Side-chain changes at the interface of a minibinder and an Hcp family effector

The target is an Hcp family type VI secretion system effector from Enterobacterales, with the sequence: MANNIYLTLTGNQQGEISAECGTVDSIGNKYQIGHRDQIFVLQFDHSISRNQNINHQPITFCKPIDKSSPLLGNAISNNEKLELLFDFYRTAQTGTQEKYYSVKLLGAVIRKIAVSYPHALTHAENQPEEMISIAYQSIDWQHHIAGTGGYSLWEEKVY

The starting design is a 75-residue minibinder: DDDDEEEEYFAEELLQYYLLVLLAYAEMNGIDEKKAKKFYKYLVKFFAEQKKKGKAYKKIFKEISKKMVKFMDEN

Structure prediction before any mutation:
Amino acid sequence: MANNIYLTLTGNQQGEISAECGTVDSIGNKYQIGHRDQIFVLQFDHSISRNQNINHQPITFCKPIDKSSPLLGNAISNNEKLELLFDFYRTAQTGTQEKYYSVKLLGAVIRKIAVSYPHALTHAENQPEEMISIAYQSIDWQHHIAGTGGYSLWEEKVY
Amino acid sequence: DDDDEEEEYFAEELLQYYLLVLLAYAEMNGIDEKKAKKFYKYLVKFFAEQKKKGKAYKKIFKEISKKMVKFMDEN
């Protein structure tokens, strides 16, 4: 069972960074039919907490090495402003894949990129991946089936 | 706001990022490791030459990213 996550990533300097990332030329045998211009997201982690004021944390996600990887290197170098749209899919009752949830980040920048290059003798079954940490100005959640949503700002202070 | 040592350290880390991406891409696509290392040496030389010309690191890495994309498209 796979709850697949796909990312549409746009930068204000480089444009559509996720272009062609779901193709065979980009990620090889992991290519994603129907998601040719989206990054395949392998893991998505996020937390928000509150003491007196809301405390946002960067979103972290993992992706295979793909055609976006050199562009993300340029993006962190230039502190490029990004827009990210994560689309979450599940298997519907009908057996088809349906987009049920989305997370949209605006005014985002890369905080960290880390490449995991597995050792051939100890991790032969794993492909290289990278982990991306993203800070954002705003985050928007939408549940497409329930028709519900939410919104939050990174910098929201109580005086 | 300008810390030359911190910028130099960041540039060295970013060059290492491109090496790791390049080696990972080469392994995923069955590209000869010697070919990938030769291209990386070219990128390092390119960086050093642009630095001597006084180009800002962010402009140099913009060009490095383009060269990487071209390499990935051709291989």
């Amino acid at each position: 069972m796979a709850n697949n996550i796909y990312l549409t990533l746009t930068g204000n300097q480089q444009g559509e960074i996720s272009a062609e990332c779901g193709t065979v030329d980009s990620i090889g045998n992991k290519y994603q039919i129907g998601h040719r211009d989206q990054i395949f997201v392998l893991q998505f982690d996020h937390s928000i907490s509150r003491n007196q004021n809301i405390n946002h944390q960067p979103i972290t996600f993992c992706k295979p090495i793909d055609k976006s990887s050199p562009l993300l290197g340029n993006a962190i170098s230039n502190n490029e402003k990004l827009e990210l749209l994560f689309d979450f899919y599940r298997t519907a009752q009908t057996g088809t894949q349906e987009k049920y949830y989305s997370v949209k980040l605006l005014g985002a920048v890369i905080r960290k990129i880390a490449v995991s290059y597995p050792h051939a003798l100890t991790h032969a079954e794993n492909q290289p991946e990278e982990m991306i940490s993203i800070a954002y100005q705003s985050i928007d959640w939408q549940h497409h089936i329930a028709g519900t949503g939410g919104y939050s700002l990174w910098e929201e202070k109580v005086y | 706001d300008d810390d030359d040592e911190e910028e130099e350290y960041f540039a060295e880390e970013l060059l290492q990022y491109y090496l790791l991406v390049l080696l990972a891409y080469a392994e995923m696509n069955g590209i000869d490791e010697k070919k990938a290392k030769k291209f990386y040496k070219y990128l390092v030389k390119f960086f050093a030459e642009q630095k001597k010309k006084g180009k800002a690191y962010k402009k140099i890495f913009k060009e490095i990213s383009k060269k990487m994309v071209k390499f990935m498209d051709e291989n």

The site centres on a target helix running from S69 to N78. Beside it lie the target's strand residues I113, V115 and E130, loop residues including I65, K67, Y117 and P128, and a short helical stretch from V24 to I27. The binder meets this surface with its helices 1 and 3. All structures and binding outcomes here are computed, not measured.

Each mutant is made from, and compared with, the best design so far, called the template. Its mutations are carried forward only if it becomes the new template. Residues belong to the binder unless identified as the target's.

1. Y17K+S65Y greatly weakens predicted binding. In the template, Y17 on helix 1 lies against target S69, G73, I113 and V115, and hydrogen bonds to target E130 and the backbone of target S69. S65 on helix 3 sits against target P70 and N74. The mutant has no reliable bound arrangement. Lysine may be a poor substitute for the ring, or tyrosine too large at position 65, but the two effects cannot be separated.

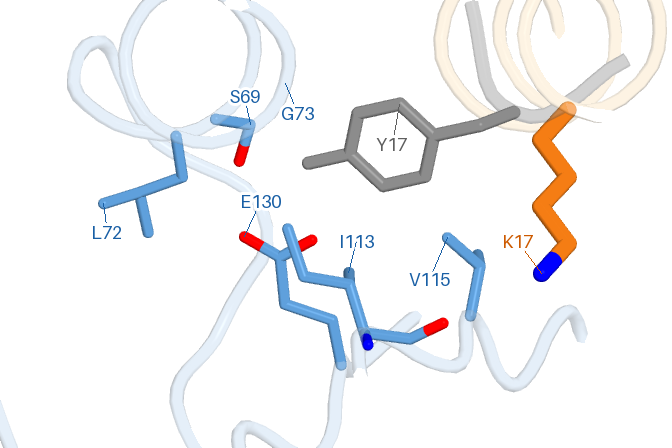
Y17K laid onto the template's pose near target S69, V115 and E130, with the old side chain gray, the new one orange and target residues blue. Here and below, any dashes link polar atoms that lie close in one sampled model; only those that persist from model to model count as bonds in the text.

2. Y17L+A24Y moves predicted binding sharply downward. Leucine keeps position 17 hydrophobic but cannot make the tyrosine's hydrogen bonds. Further along helix 1, A24 fits among target I65, Y117 and P128, where a large ring may lack room. Either change could explain why the mutant cannot be placed with confidence.

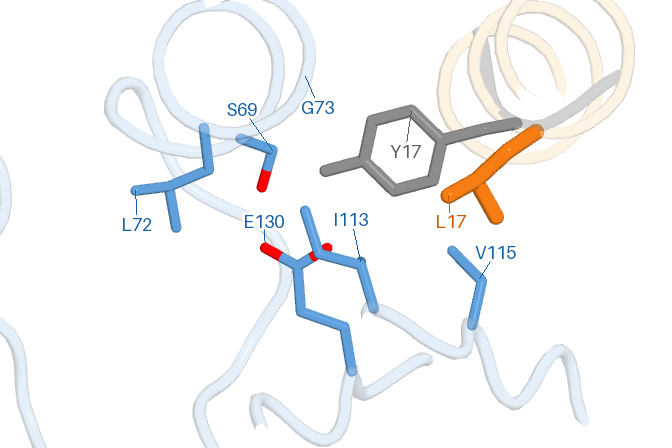
Y17L overlaid on the template's pose, with target S69, I113, V115 and E130.

3. The effect of L14F+L20E on modelled binding is strongly detrimental. On helix 1, L14 rests on target G73 and S77, while L20 covers target V115. No dependable complex emerges for the mutant. Phenylalanine may crowd the target helix, and glutamate would bring a charge against a nonpolar valine.

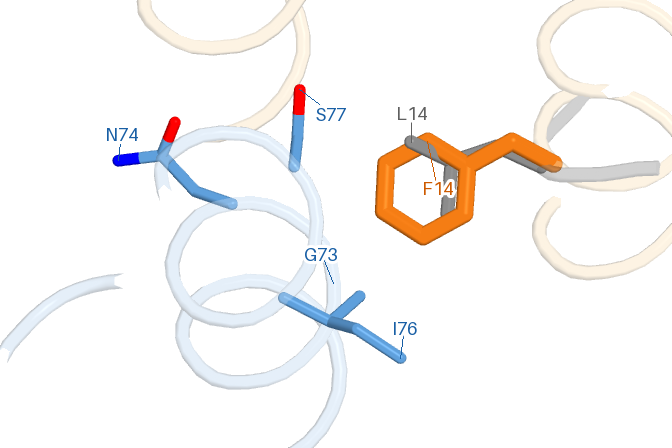
L14F overlaid on the template's pose, with target G73, I76 and S77.

4. The computed interface of L14K+E27R is likely much worse than the template's. L14 lies against the target helix, whereas E27, also on helix 1, only grazes target Y117. The cost of burying a lysine at position 14 is a plausible cause, although the mutant's placement is uncertain and the arginine may contribute.

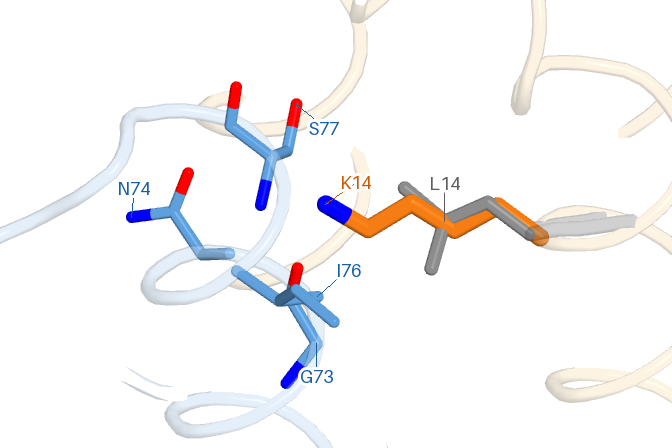
L14K overlaid on the template's pose, with target G73, I76 and S77.

5. F10H is expected to weaken binding greatly. F10 on helix 1 covers target I76 and S77, and this mutation alone leaves the binder without a well-defined pose. Histidine is also aromatic but is smaller and more polar, which suggests that this patch needs a hydrophobic partner.

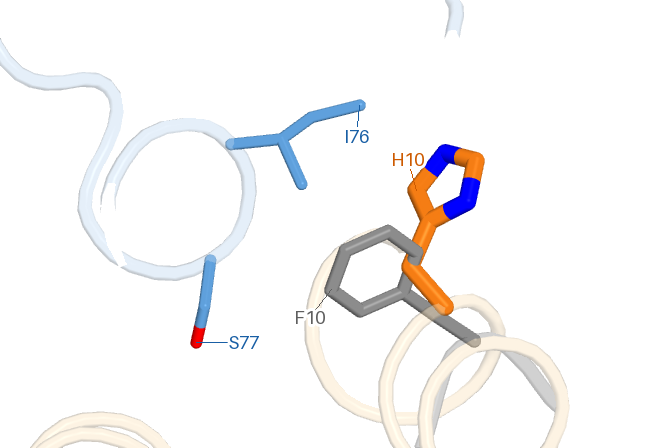
F10H overlaid on the template's pose, with target I76 and S77.

6. Once Y18R is made, the binder is predicted to grip the target far more loosely. Y18 on helix 1 lies over target P70 and G73 and hydrogen bonds to the backbone of target P70 and N74. No trustworthy contacts can be assigned to the arginine. Its flexible, charged side chain probably suits the shallow proline and glycine surface less well than a ring does.

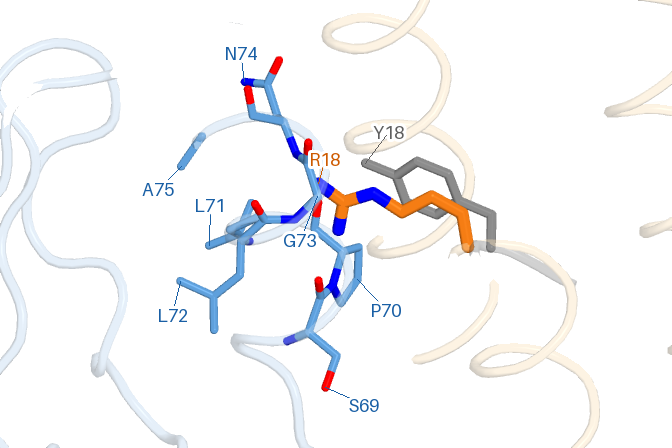
Y18R overlaid on the template's pose, with target P70, G73 and N74.

7. F61Q severely weakens predicted binding. F61 on helix 3 only brushes target N74 and S77, so its direct contacts do not explain why the mutant lacks a settled pose. The phenylalanine may help hold the binder's helices together, a role that polar glutamine would fill poorly.

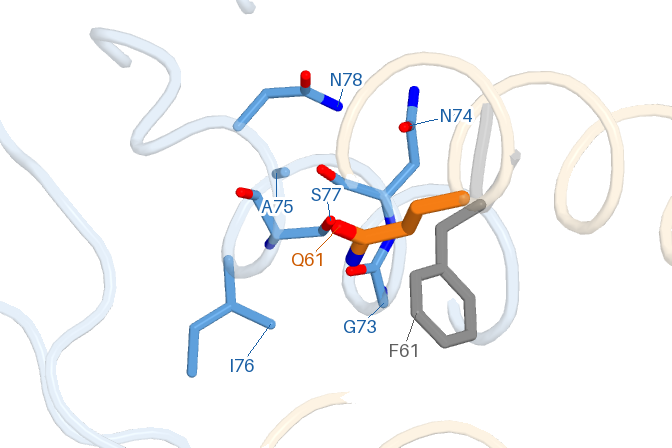
F61Q overlaid on the template's pose, with target N74, S77 and N78.

8. With Y17R+V21L, predicted binding falls steeply. Arginine could in principle pair with target E130, yet no reliable complex results. V21 on helix 1 fits against target I65 and S69, where leucine may be too bulky. Lysine, leucine and arginine at position 17 all accompany large losses, which points to the tyrosine's importance, although each comes with a second mutation.

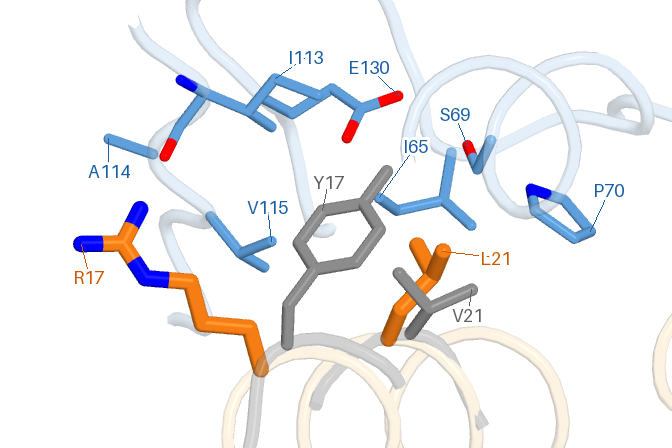
Y17R+V21L overlaid on the template's pose, with target I65, S69, V115 and E130.

9. The effect of K58P+S65A on modelled binding is roughly neutral. On helix 3, K58 leans on target N78, and the proline instead hydrogen bonds to that residue through its own backbone. A65 keeps the serine's contact with target N74 but loses that with target P70. These changes may be minor or may cancel, and the starting design remains the template.

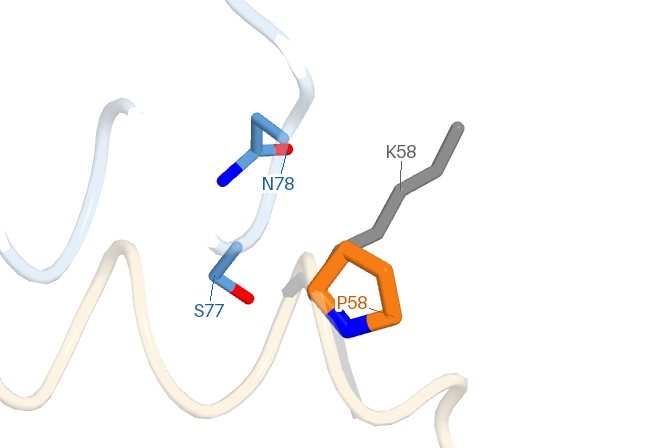
K58P beside target S77 and N78.

10. The computed interface of Y18F+N29H is likely better than the template's. F18 still covers target P70 and G73 but gives up the tyrosine's hydrogen bonds, and the backbone of K62 loses its bond to target N74. On helix 1, N29 has no lasting contact, whereas H29 touches target D25 and hydrogen bonds to the backbone of target S26. The gain may come from this wider footprint, though neither mutation is tested alone. Taken with Y18R, the result suggests that the ring matters more than the hydroxyl at position 18. This mutant becomes the template.

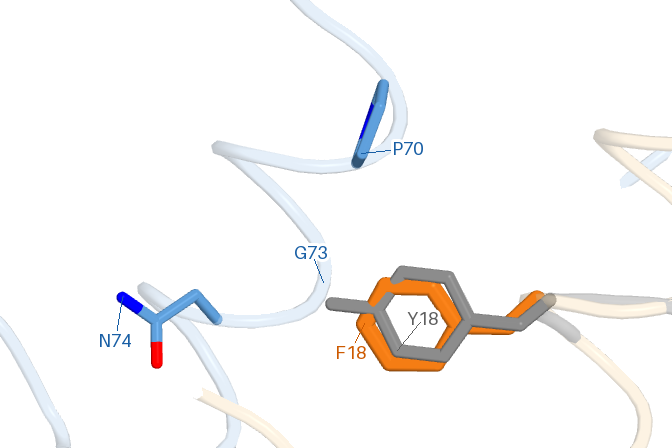
Y18F beside target P70, G73 and N74.

11. D1S+K58P is expected to improve binding. Position 1, in the N-terminal loop, has no stable target contact before or after. P58 trades the lysine's packing against target N78 for glancing contact with target N74, S77 and N78, so the contacts do not explain the gain. K58P also appears in the neutral mutant 9, with a different partner and template, and the credit cannot be assigned. Both mutations pass into the new template.

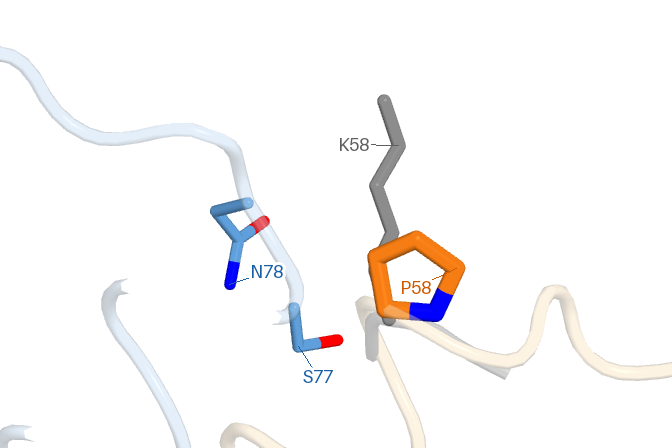
K58P with target S77 and N78.

12. Once D73W is made, the modelled binder holds the target much more loosely. D73 on helix 3 forms a salt bridge with target K67 in the template, and the mutant has no convincing pose. Tryptophan removes the charge and adds considerable bulk, either of which could be responsible.

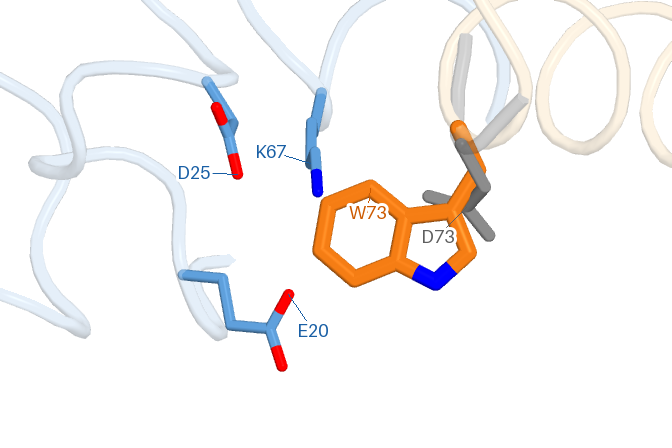
D73W overlaid on the template's pose, with target E20, D25 and K67.

13. Y25W improves predicted binding. In the template, Y25 on helix 1 hydrogen bonds to the backbone of target D25. Tryptophan gives up that bond and lies against target S26, D66 and K67, while V69 loses contact with target L71. The broader ring spans the target's short helix and neighbouring loop, which probably outweighs those losses. The gain belongs to this single mutation, and the mutant becomes the template.

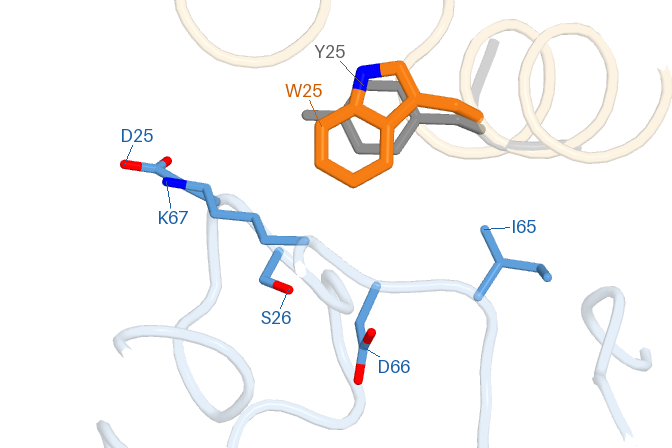
Y25W beside target D25, S26, D66 and K67.

14. E27A+P58A sends predicted binding sharply downward. E27 only skims target Y117, and P58 has similarly faint contact with target N74, S77 and N78. These contacts do not account for the loss of a reliable pose. An effect on the binder's own shape or charge balance is possible.

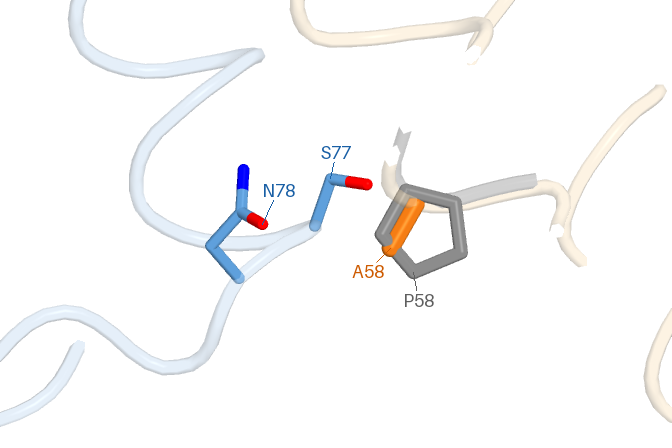
P58A overlaid on the template's pose, with target S77 and N78.

15. The effect of L14H+A24Y on computed binding is highly unfavorable. In this template, L14 rests on target I76 and S77. A24 nestles among target I65, Y117 and P128, and its backbone hydrogen bonds to that tyrosine. The mutant cannot be positioned reliably, perhaps because of polarity at position 14, crowding at position 24, or both.

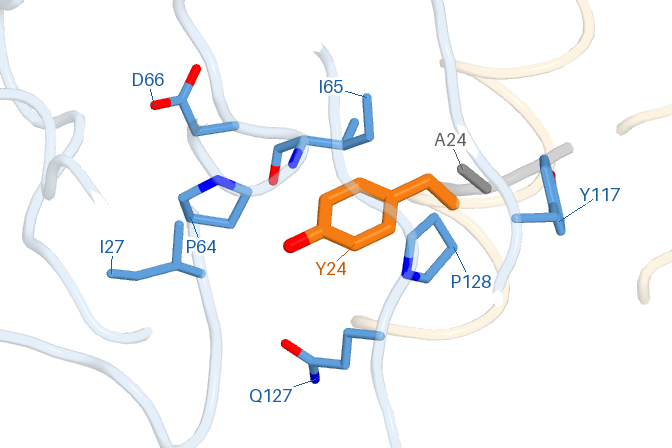
A24Y overlaid on the template's pose, with target I65, Y117 and P128.

16. The modelled interface of F10D+P58T is likely far worse than the template's. Aspartate replaces the ring covering target I76 and S77 with a short, charged group, and no credible complex emerges. This agrees with the hydrophobic preference inferred from F10H, although replacing P58, at the fringe of the site, may also matter.

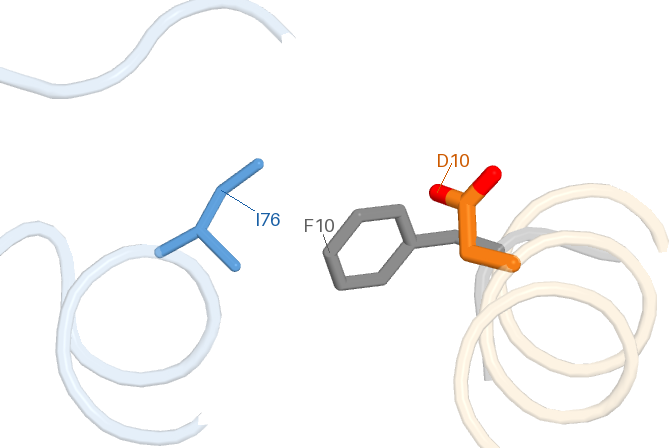
F10D overlaid on the template's pose, with target I76.

The best design overall is mutant 13, which carries D1S+Y18F+Y25W+N29H+K58P. It is predicted to bind far better than the starting design, and its interface is modelled with confidence. Its sequence is: SDDDEEEEYFAEELLQYFLLVLLAWAEMHGIDEKKAKKFYKYLVKFFAEQKKKGKAYPKIFKEISKKMVKFMDEN

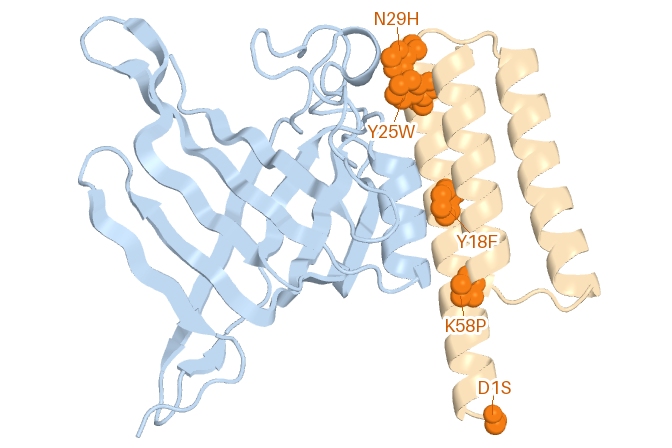
The whole final complex, with the target pale blue, the binder pale orange and side chains that differ from the start as orange spheres.

Against this target, the predictions favor a largely hydrophobic face on helix 1. F10 and L14 cover target I76 and S77, a phenyl ring at position 18 lies over target P70 and G73, and Y17 combines packing with hydrogen bonds to target S69 and E130. Aliphatic L20 and V21 and a small A24 meet the patch formed by target V115, I65, Y117 and P128. Tryptophan is preferred to tyrosine at position 25, and H29 extends the interface to the backbone of target S26. On helix 3, the favored design keeps P58, F61 and a small residue at position 65, with M68, V69 and M72 gathered around target P70.

The clearest changes to avoid, each predicted to be harmful alone, are polar replacements for the rings at positions 10, 18 and 61, and tryptophan at position 73, although the D73 salt bridge is not among the final design's steady contacts. With less certainty, because they come from paired mutations, the predictions also disfavor replacing Y17 or L14, placing a charge at position 20, and adding bulk at positions 21, 24 or 65.